Side-chain swaps in a minibinder against major sperm protein from Clostridium botulinum

The binder covers a surface of Clostridium botulinum major sperm protein made mostly of β-strands, with an exposed strand edge beside a face of mixed polar and hydrophobic side chains.

Target sequence: MFNYCCQYCAQYCKNFFGTVGGGTYIEIINKTHLPIYFIVQYTLDVRTFTKKTSVFGYGKSGKIQFSQGSKNVCFNVLDNSTTPPKLITNVTLPVTKRSCYNLMPTSGRPQLVEFSC

Starting 66-residue minibinder: GGEVEEFELSTGRDTPALRQAQLLMAMSTSKRIQRLIREAYEEFVRLGLPDEEFPAFLERYLRAHQ

Initially, binder E3, E5 and F7 pair through their backbones with target S54, K52 and T50. Binder D14, in the following loop, reaches target T43 and T48, while the first helix lays R19, Q22, L23, A26 and M27 across the face. Each round applies swaps to the current lead, the best binder so far. All structures and binding changes come from computational prediction, and none was measured experimentally.

1. The G2E/D14N/L23M variant's predicted grip on the target is looser than the starting design's. Binder N14 keeps the hydrogen bonds to target T43 and T48 but stops packing against T43, and binder R19 loses its bonds to target T43 and N72. New contacts, including binder M23 with target Q41 and binder E2 with target S54, apparently do not compensate. The starting design remains the current lead.

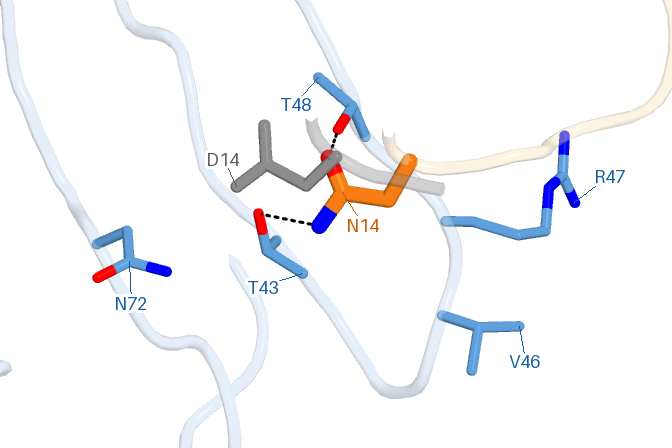
D14N beside target T43, T48 and N72, with the old side chain gray, the new one orange and target residues blue. These views use one predicted model apiece and draw its polar contacts as dashes; the discussion ignores those that don't recur across predictions.

2. Against the target, G2A/E8V/L23F makes for a better predicted binder. Binder A2 rests on target F56 and forms a backbone bond with S61. Binder position 8 trades a salt bridge to target R47 for packing against F49, and the F23 ring spans target I39, Q41 and N76, where leucine reached only I39. Broader nonpolar coverage plausibly helps, though no swap is isolated. All three are carried forward.

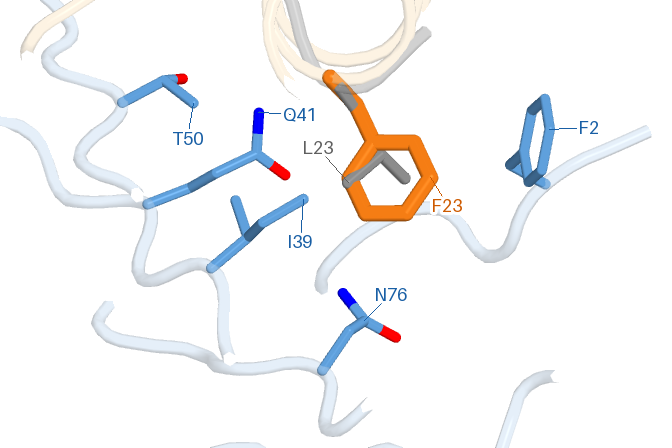
L23F with target I39, Q41, T50 and N76.

3. Next to the current lead, the L18V/L24A variant is predicted to bind better. Binder V18 lies against target T48 as leucine did, and position 24 has no lasting target contact with either side chain. Binder D14 gains a backbone bond to target V46, and binder Q22 now packs against target T48, so the smaller side chains may let the helix and loop settle differently. Both swaps are kept.

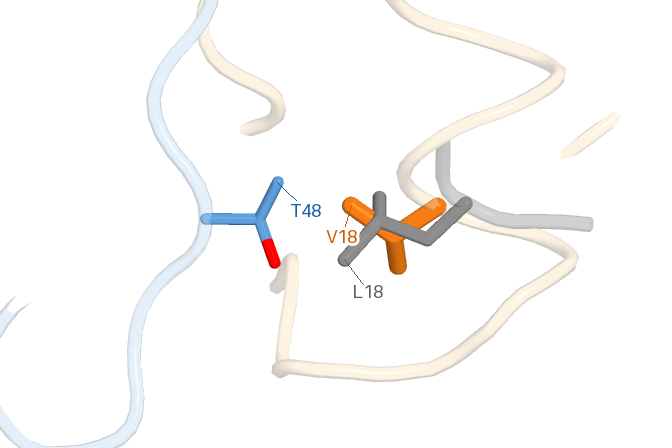
L18V beside target T48.

4. With S10P/T11L, the binder is expected to bind more avidly. Binder S10 only grazed target R47, and neither new residue contacts the target consistently. Nearby, binder D14 loses its bond to target V46 and engages target T48 through its backbone instead of its side chain. The contacts do not readily explain the gain, although proline may stiffen the loop usefully. This variant becomes the current lead.

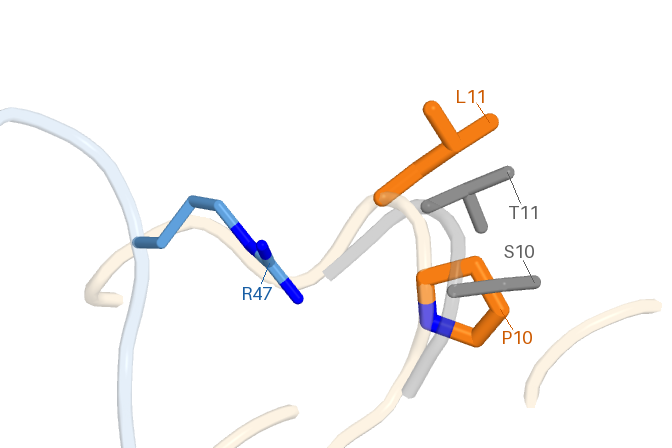
S10P and T11L near target R47.

5. For V8E/G12S, computed binding is much lower. Binder E8 recovers the salt bridge to target R47 at the expense of packing on F49. Binder S12 lacks glycine's backbone bond to target T48, and neighbouring R13 loses its bond there too. The loop may need a conformation that glycine adopts more easily. Neither swap is kept.

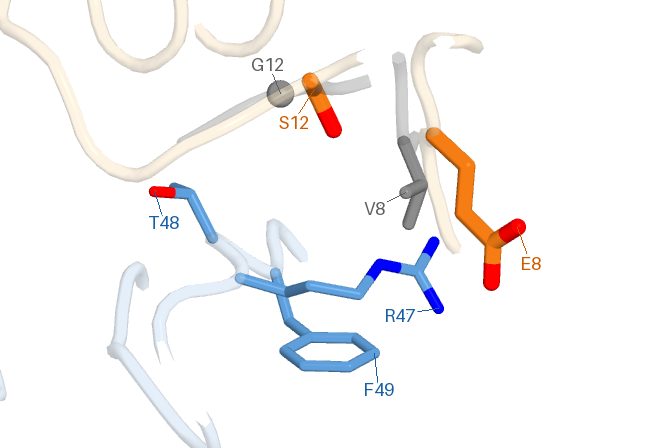
V8E and G12S with target R47, T48 and F49.

6. The A24L/D51P mutant should, by prediction, bind less avidly than the current lead. Neither position holds a target contact before or after, yet binder G12, R13 and D14 all lose backbone bonds to target T48. This suggests an indirect effect through the binder's fold, and the variant is set aside.

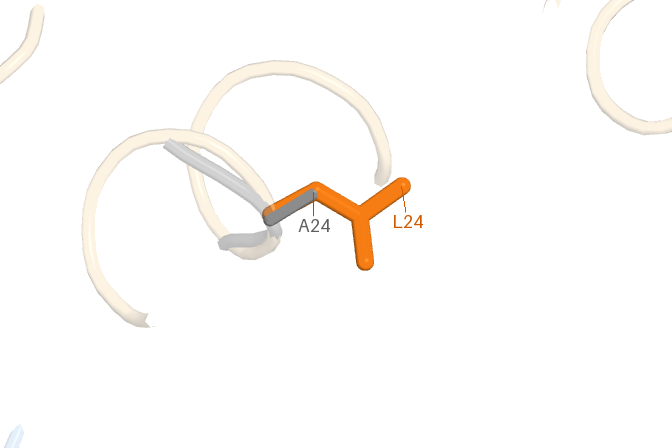
A24L, with no target residue close enough to be drawn.

7. The A2G/E6V variant's modelled grip is about as tight as before. Binder G2 gives up alanine's contacts with target F56 and S61, while binder V6 leans on target K51 as glutamate did. Either the alanine contacts contribute little or the two swaps offset each other. The current lead is retained.

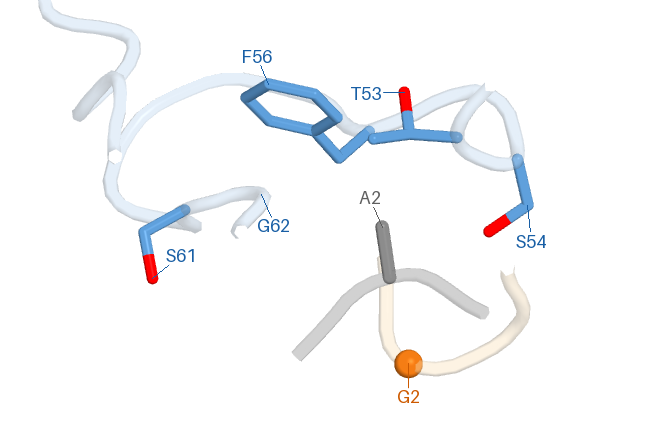
A2G near target S54, F56 and S61.

8. Against the target, V8P/F23L makes for a worse binder in the model. Binder P8 leaves target F49, and binder L23 keeps target I39 but no longer reaches Q41 or N76. Binder G12 and R13 also lose their bonds to target T48. Reduced packing and a distorted loop could both contribute, and both swaps are dropped.

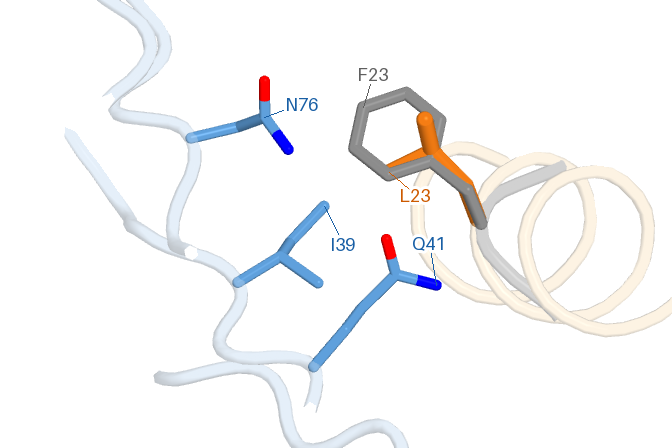
F23L with target I39, Q41 and N76.

9. Next to the current lead, the A2V/A26E variant is predicted to bind far worse. It cannot be placed reliably on the target, so its contacts are unknown. In the current lead, binder A2 touches target F56, and binder A26 nestles against target I39 and K52. Glutamate may be too bulky for the latter site despite the nearby lysine. The variant is discarded.

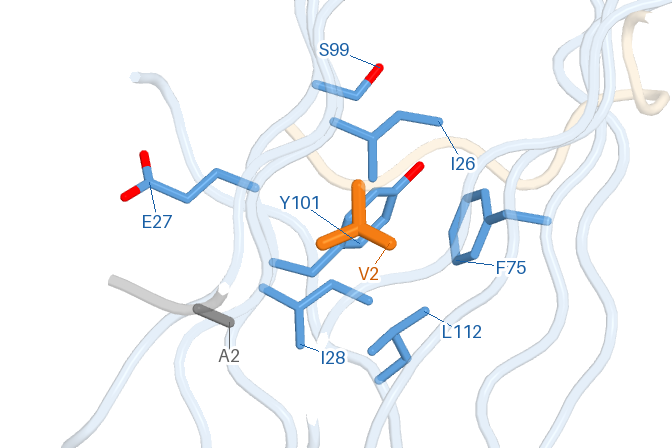
A2V laid onto the earlier design's pose, with target I26, I28, F75 and Y101.

10. With G1Q/E5R/A26G, the binder is expected to bind far less avidly. Binder position 1 still only brushes the target, and positions 5 and 26 keep their backbone bonds to target K52. Glycine, however, removes the methyl group that lay against target I39 and K52 and may weaken the helix, while arginine brings positive charge near that lysine. None of the swaps is retained.

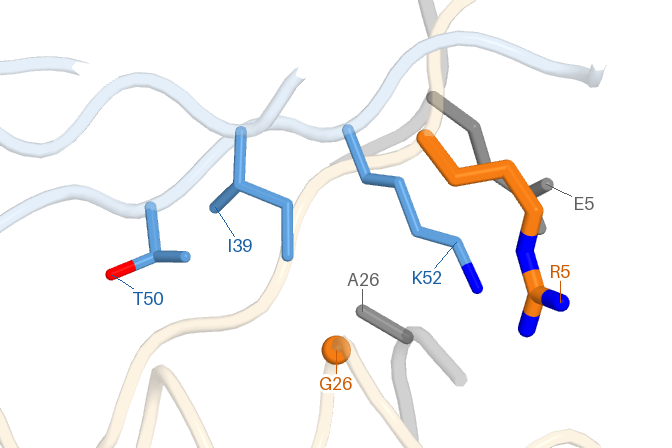
A26G and E5R with target I39, T50 and K52.

11. For F7N/P10D/R19Q, predicted binding falls sharply, and no dependable complex emerges. The swaps remove the binder ring that lay on target K52, the loop proline, and the arginine that engaged target Q41, T43 and N72. Glutamine is shorter than arginine and has fewer hydrogen-bond donors, but any of these losses could matter. The current lead stands.

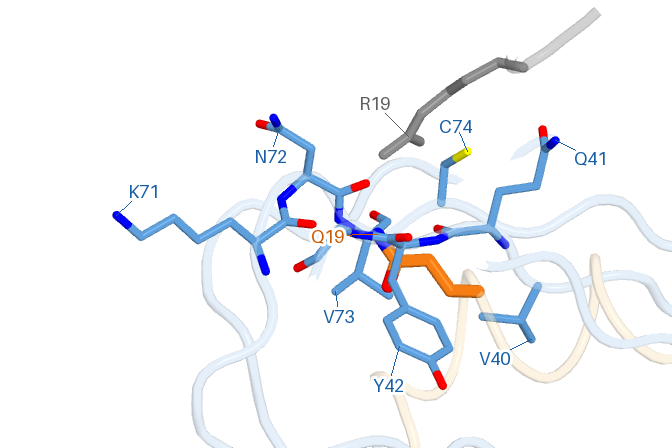
R19Q laid onto the earlier design's pose, with target Q41, T43 and N72.

12. The A2S/V4L mutant is predicted to bind much less avidly than the current lead. Binder S2 bonds to the backbone of target K63 in place of alanine's contacts with F56 and S61. Binder position 4 moves from target K51 and I64 to K52 and S54, and binder A26 stops packing on target K52. The binder's strand appears to have slipped along the target's edge. Both swaps are rejected.

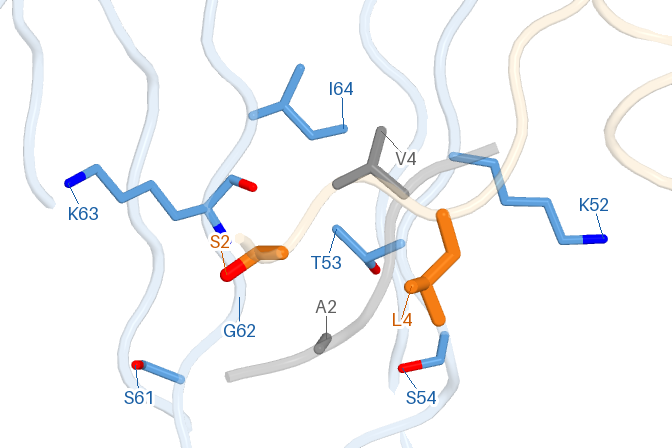
A2S and V4L with target K52, S54, K63 and I64, the old binder laid onto the new pose.

13. The V8L/A26R variant's computed grip is far looser, and its position on the target is uncertain. Leucine preserves the hydrophobic character that faced target F49, whereas arginine puts a long, charged chain where a methyl group met target I39 and K52. Crowding at binder position 26 seems the likelier cause, though it is not tested alone. Neither swap is carried forward.

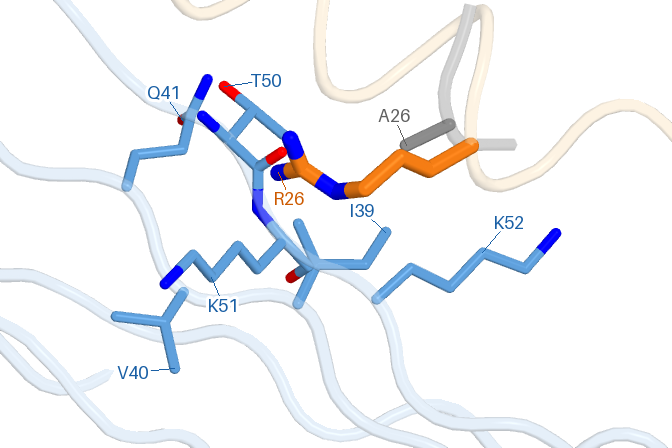
A26R laid onto the earlier design's pose, with target I39, T50 and K52.

14. Against the target, E5Q/R19S makes for a far worse predicted binder, with no trustworthy bound arrangement. Binder E5 paired with target K52 through its backbone, which glutamine could also do. Serine at binder position 19 is probably too short to reproduce arginine's bonds to target T43 and N72. The current lead is unchanged.

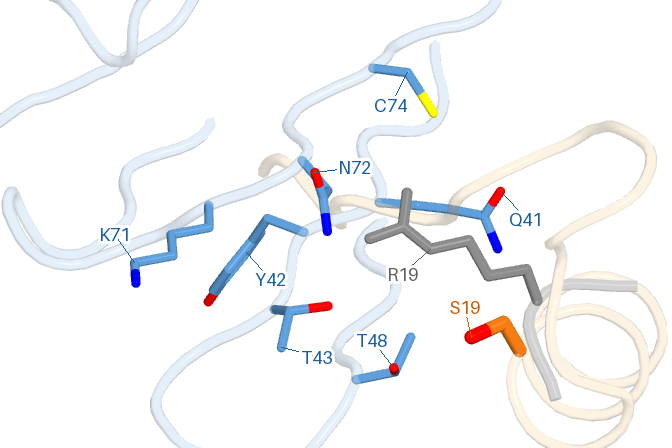
R19S laid onto the earlier design's pose, with target Q41, T43 and N72.

15. Next to the current lead, the V8L/Q22V/A26P variant is computed to bind far worse, and its contacts cannot be assigned. Valine cannot supply the side-chain hydrogen bonds that binder Q22 made to target T48 and T50. Proline at position 26 may distort the helix, and leucine at position 8 may fit target F49 differently. All three are dropped.

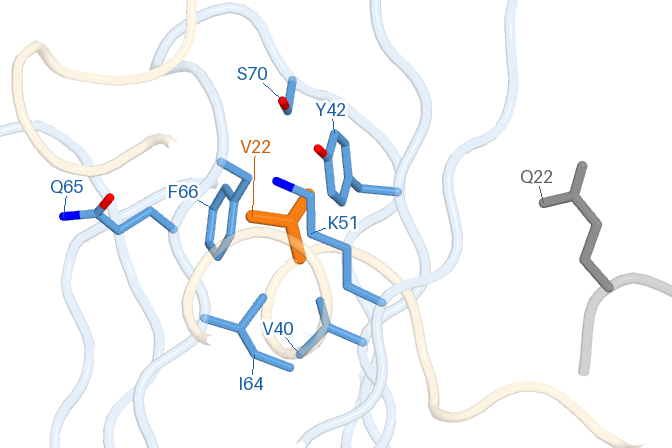
Q22V laid onto the earlier design's pose, with target V40, Y42, K51 and I64.

16. With A2L/R19K, the binder is expected to bind less avidly. Binder L2 spreads over target T53, S54 and F56 but lacks the backbone bond to S61. Binder K19 keeps the positive charge and the contact with target Q41, yet loses the bonds to T43 and N72, suggesting that arginine's branched head matters beyond its charge. Binder G12 and R13 also release their bonds to target T48. The swaps are not kept.

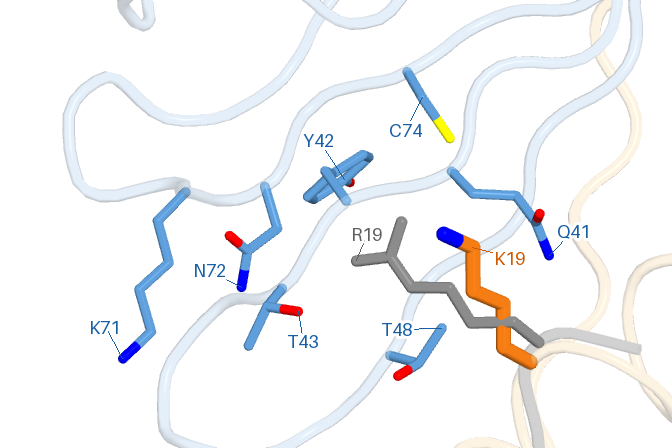
R19K with target Q41, T43, T48 and N72.

17. For E6D/R19P/F23I, modelled binding is much lower, and the binder finds no reliable placement. Proline removes the arginine that bonded to target T43 and N72 and probably strains the helix. Isoleucine lacks the ring that covered target I39, Q41 and N76, and aspartate shortens the chain that lay along target K51. The current lead stays.

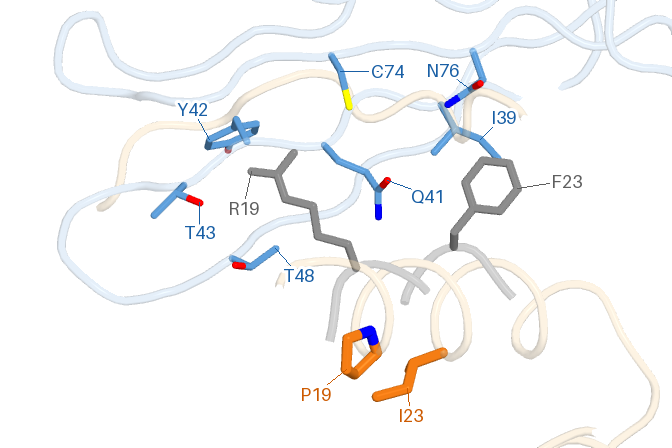
R19P and F23I laid onto the earlier design's pose, with target I39, Q41, T43 and N76.

18. The E3Y/R13H/Q22S mutant should, according to the model, bind far less avidly. Binder Y3 adds packing on target S54, but binder H13 loses the backbone bond to target T48. Binder S22 bonds to target Q41 and T50 without reaching T48 as glutamine did, and binder V8 leaves target F49. A weaker hold on this stretch of strand may explain the drop. The variant is set aside.

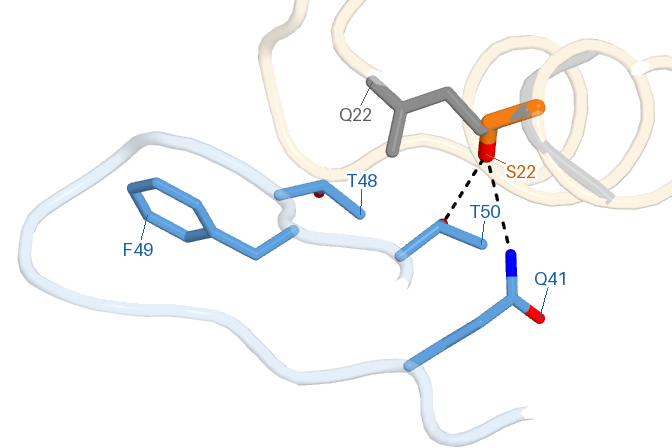
Q22S with target Q41, T48, F49 and T50.

19. The V18T/Q22T/M27F variant's predicted grip is looser than the current lead's. Binder T18 still rests on target T48, whereas binder T22 gives up that residue and bonds to target Q41 and T50. Binder F27 keeps target L78 and P85 and exchanges I39 for P84. As in round 18, a shorter side chain at position 22 accompanies lost loop contacts with target T48 and F49, suggesting a shared cause. None of the swaps is kept.

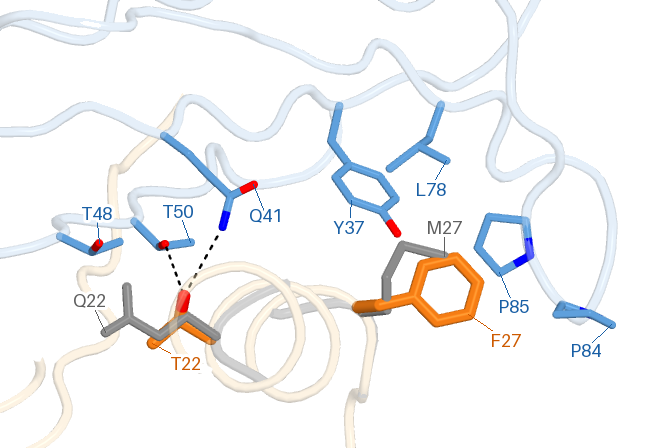
M27F and Q22T with target Q41, T50, L78, P84 and P85.

The best design overall is the one from round 4, which carries G2A, E8V, S10P, T11L, L18V, L23F and L24A. It is predicted to bind far better than the starting design, and its interface is modelled with confidence.

Final sequence: GAEVEEFVLPLGRDTPAVRQAQFAMAMSTSKRIQRLIREAYEEFVRLGLPDEEFPAFLERYLRAHQ

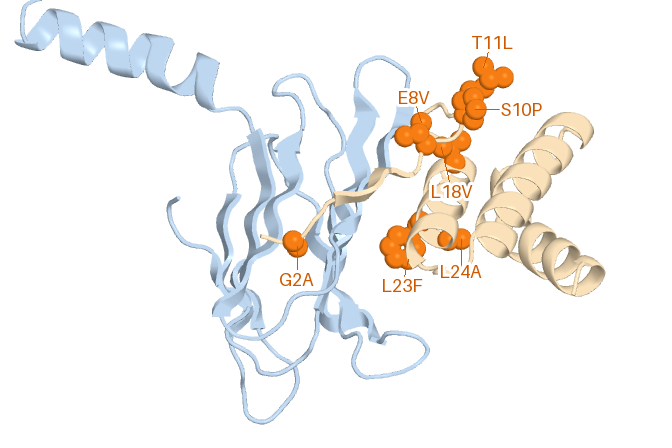
The final complex, with the target pale blue, the binder pale orange and side chains that differ from the start as orange spheres.

Along the target's exposed edge, the predictions favor a binder strand whose positions 3, 5 and 7 pair with the backbone of target S54, K52 and T50. Compact hydrophobic side chains suit this stretch, with binder V4 against target K51 and I64 and binder V8 against target F49. Position 2 does best with alanine or perhaps glycine. The favored loop contains P10, L11 and G12 and presents its backbone to target T48, while binder D14 bonds to target T43 and N72.

On the helix, the predictions favor long polar side chains over the polar patch: binder R19 for target Q41, T43 and N72, and binder Q22 for target T48 and T50. Around target I39, they favor an aromatic ring at binder position 23, alanine at 26 and methionine at 27, in a helix that also carries the small V18 and A24. They disfavor replacing R19, even with lysine, shortening Q22, exchanging A26 for glycine or a large charged residue, and putting proline in this helix. Because every round combines swaps, these preferences for individual positions remain inferences.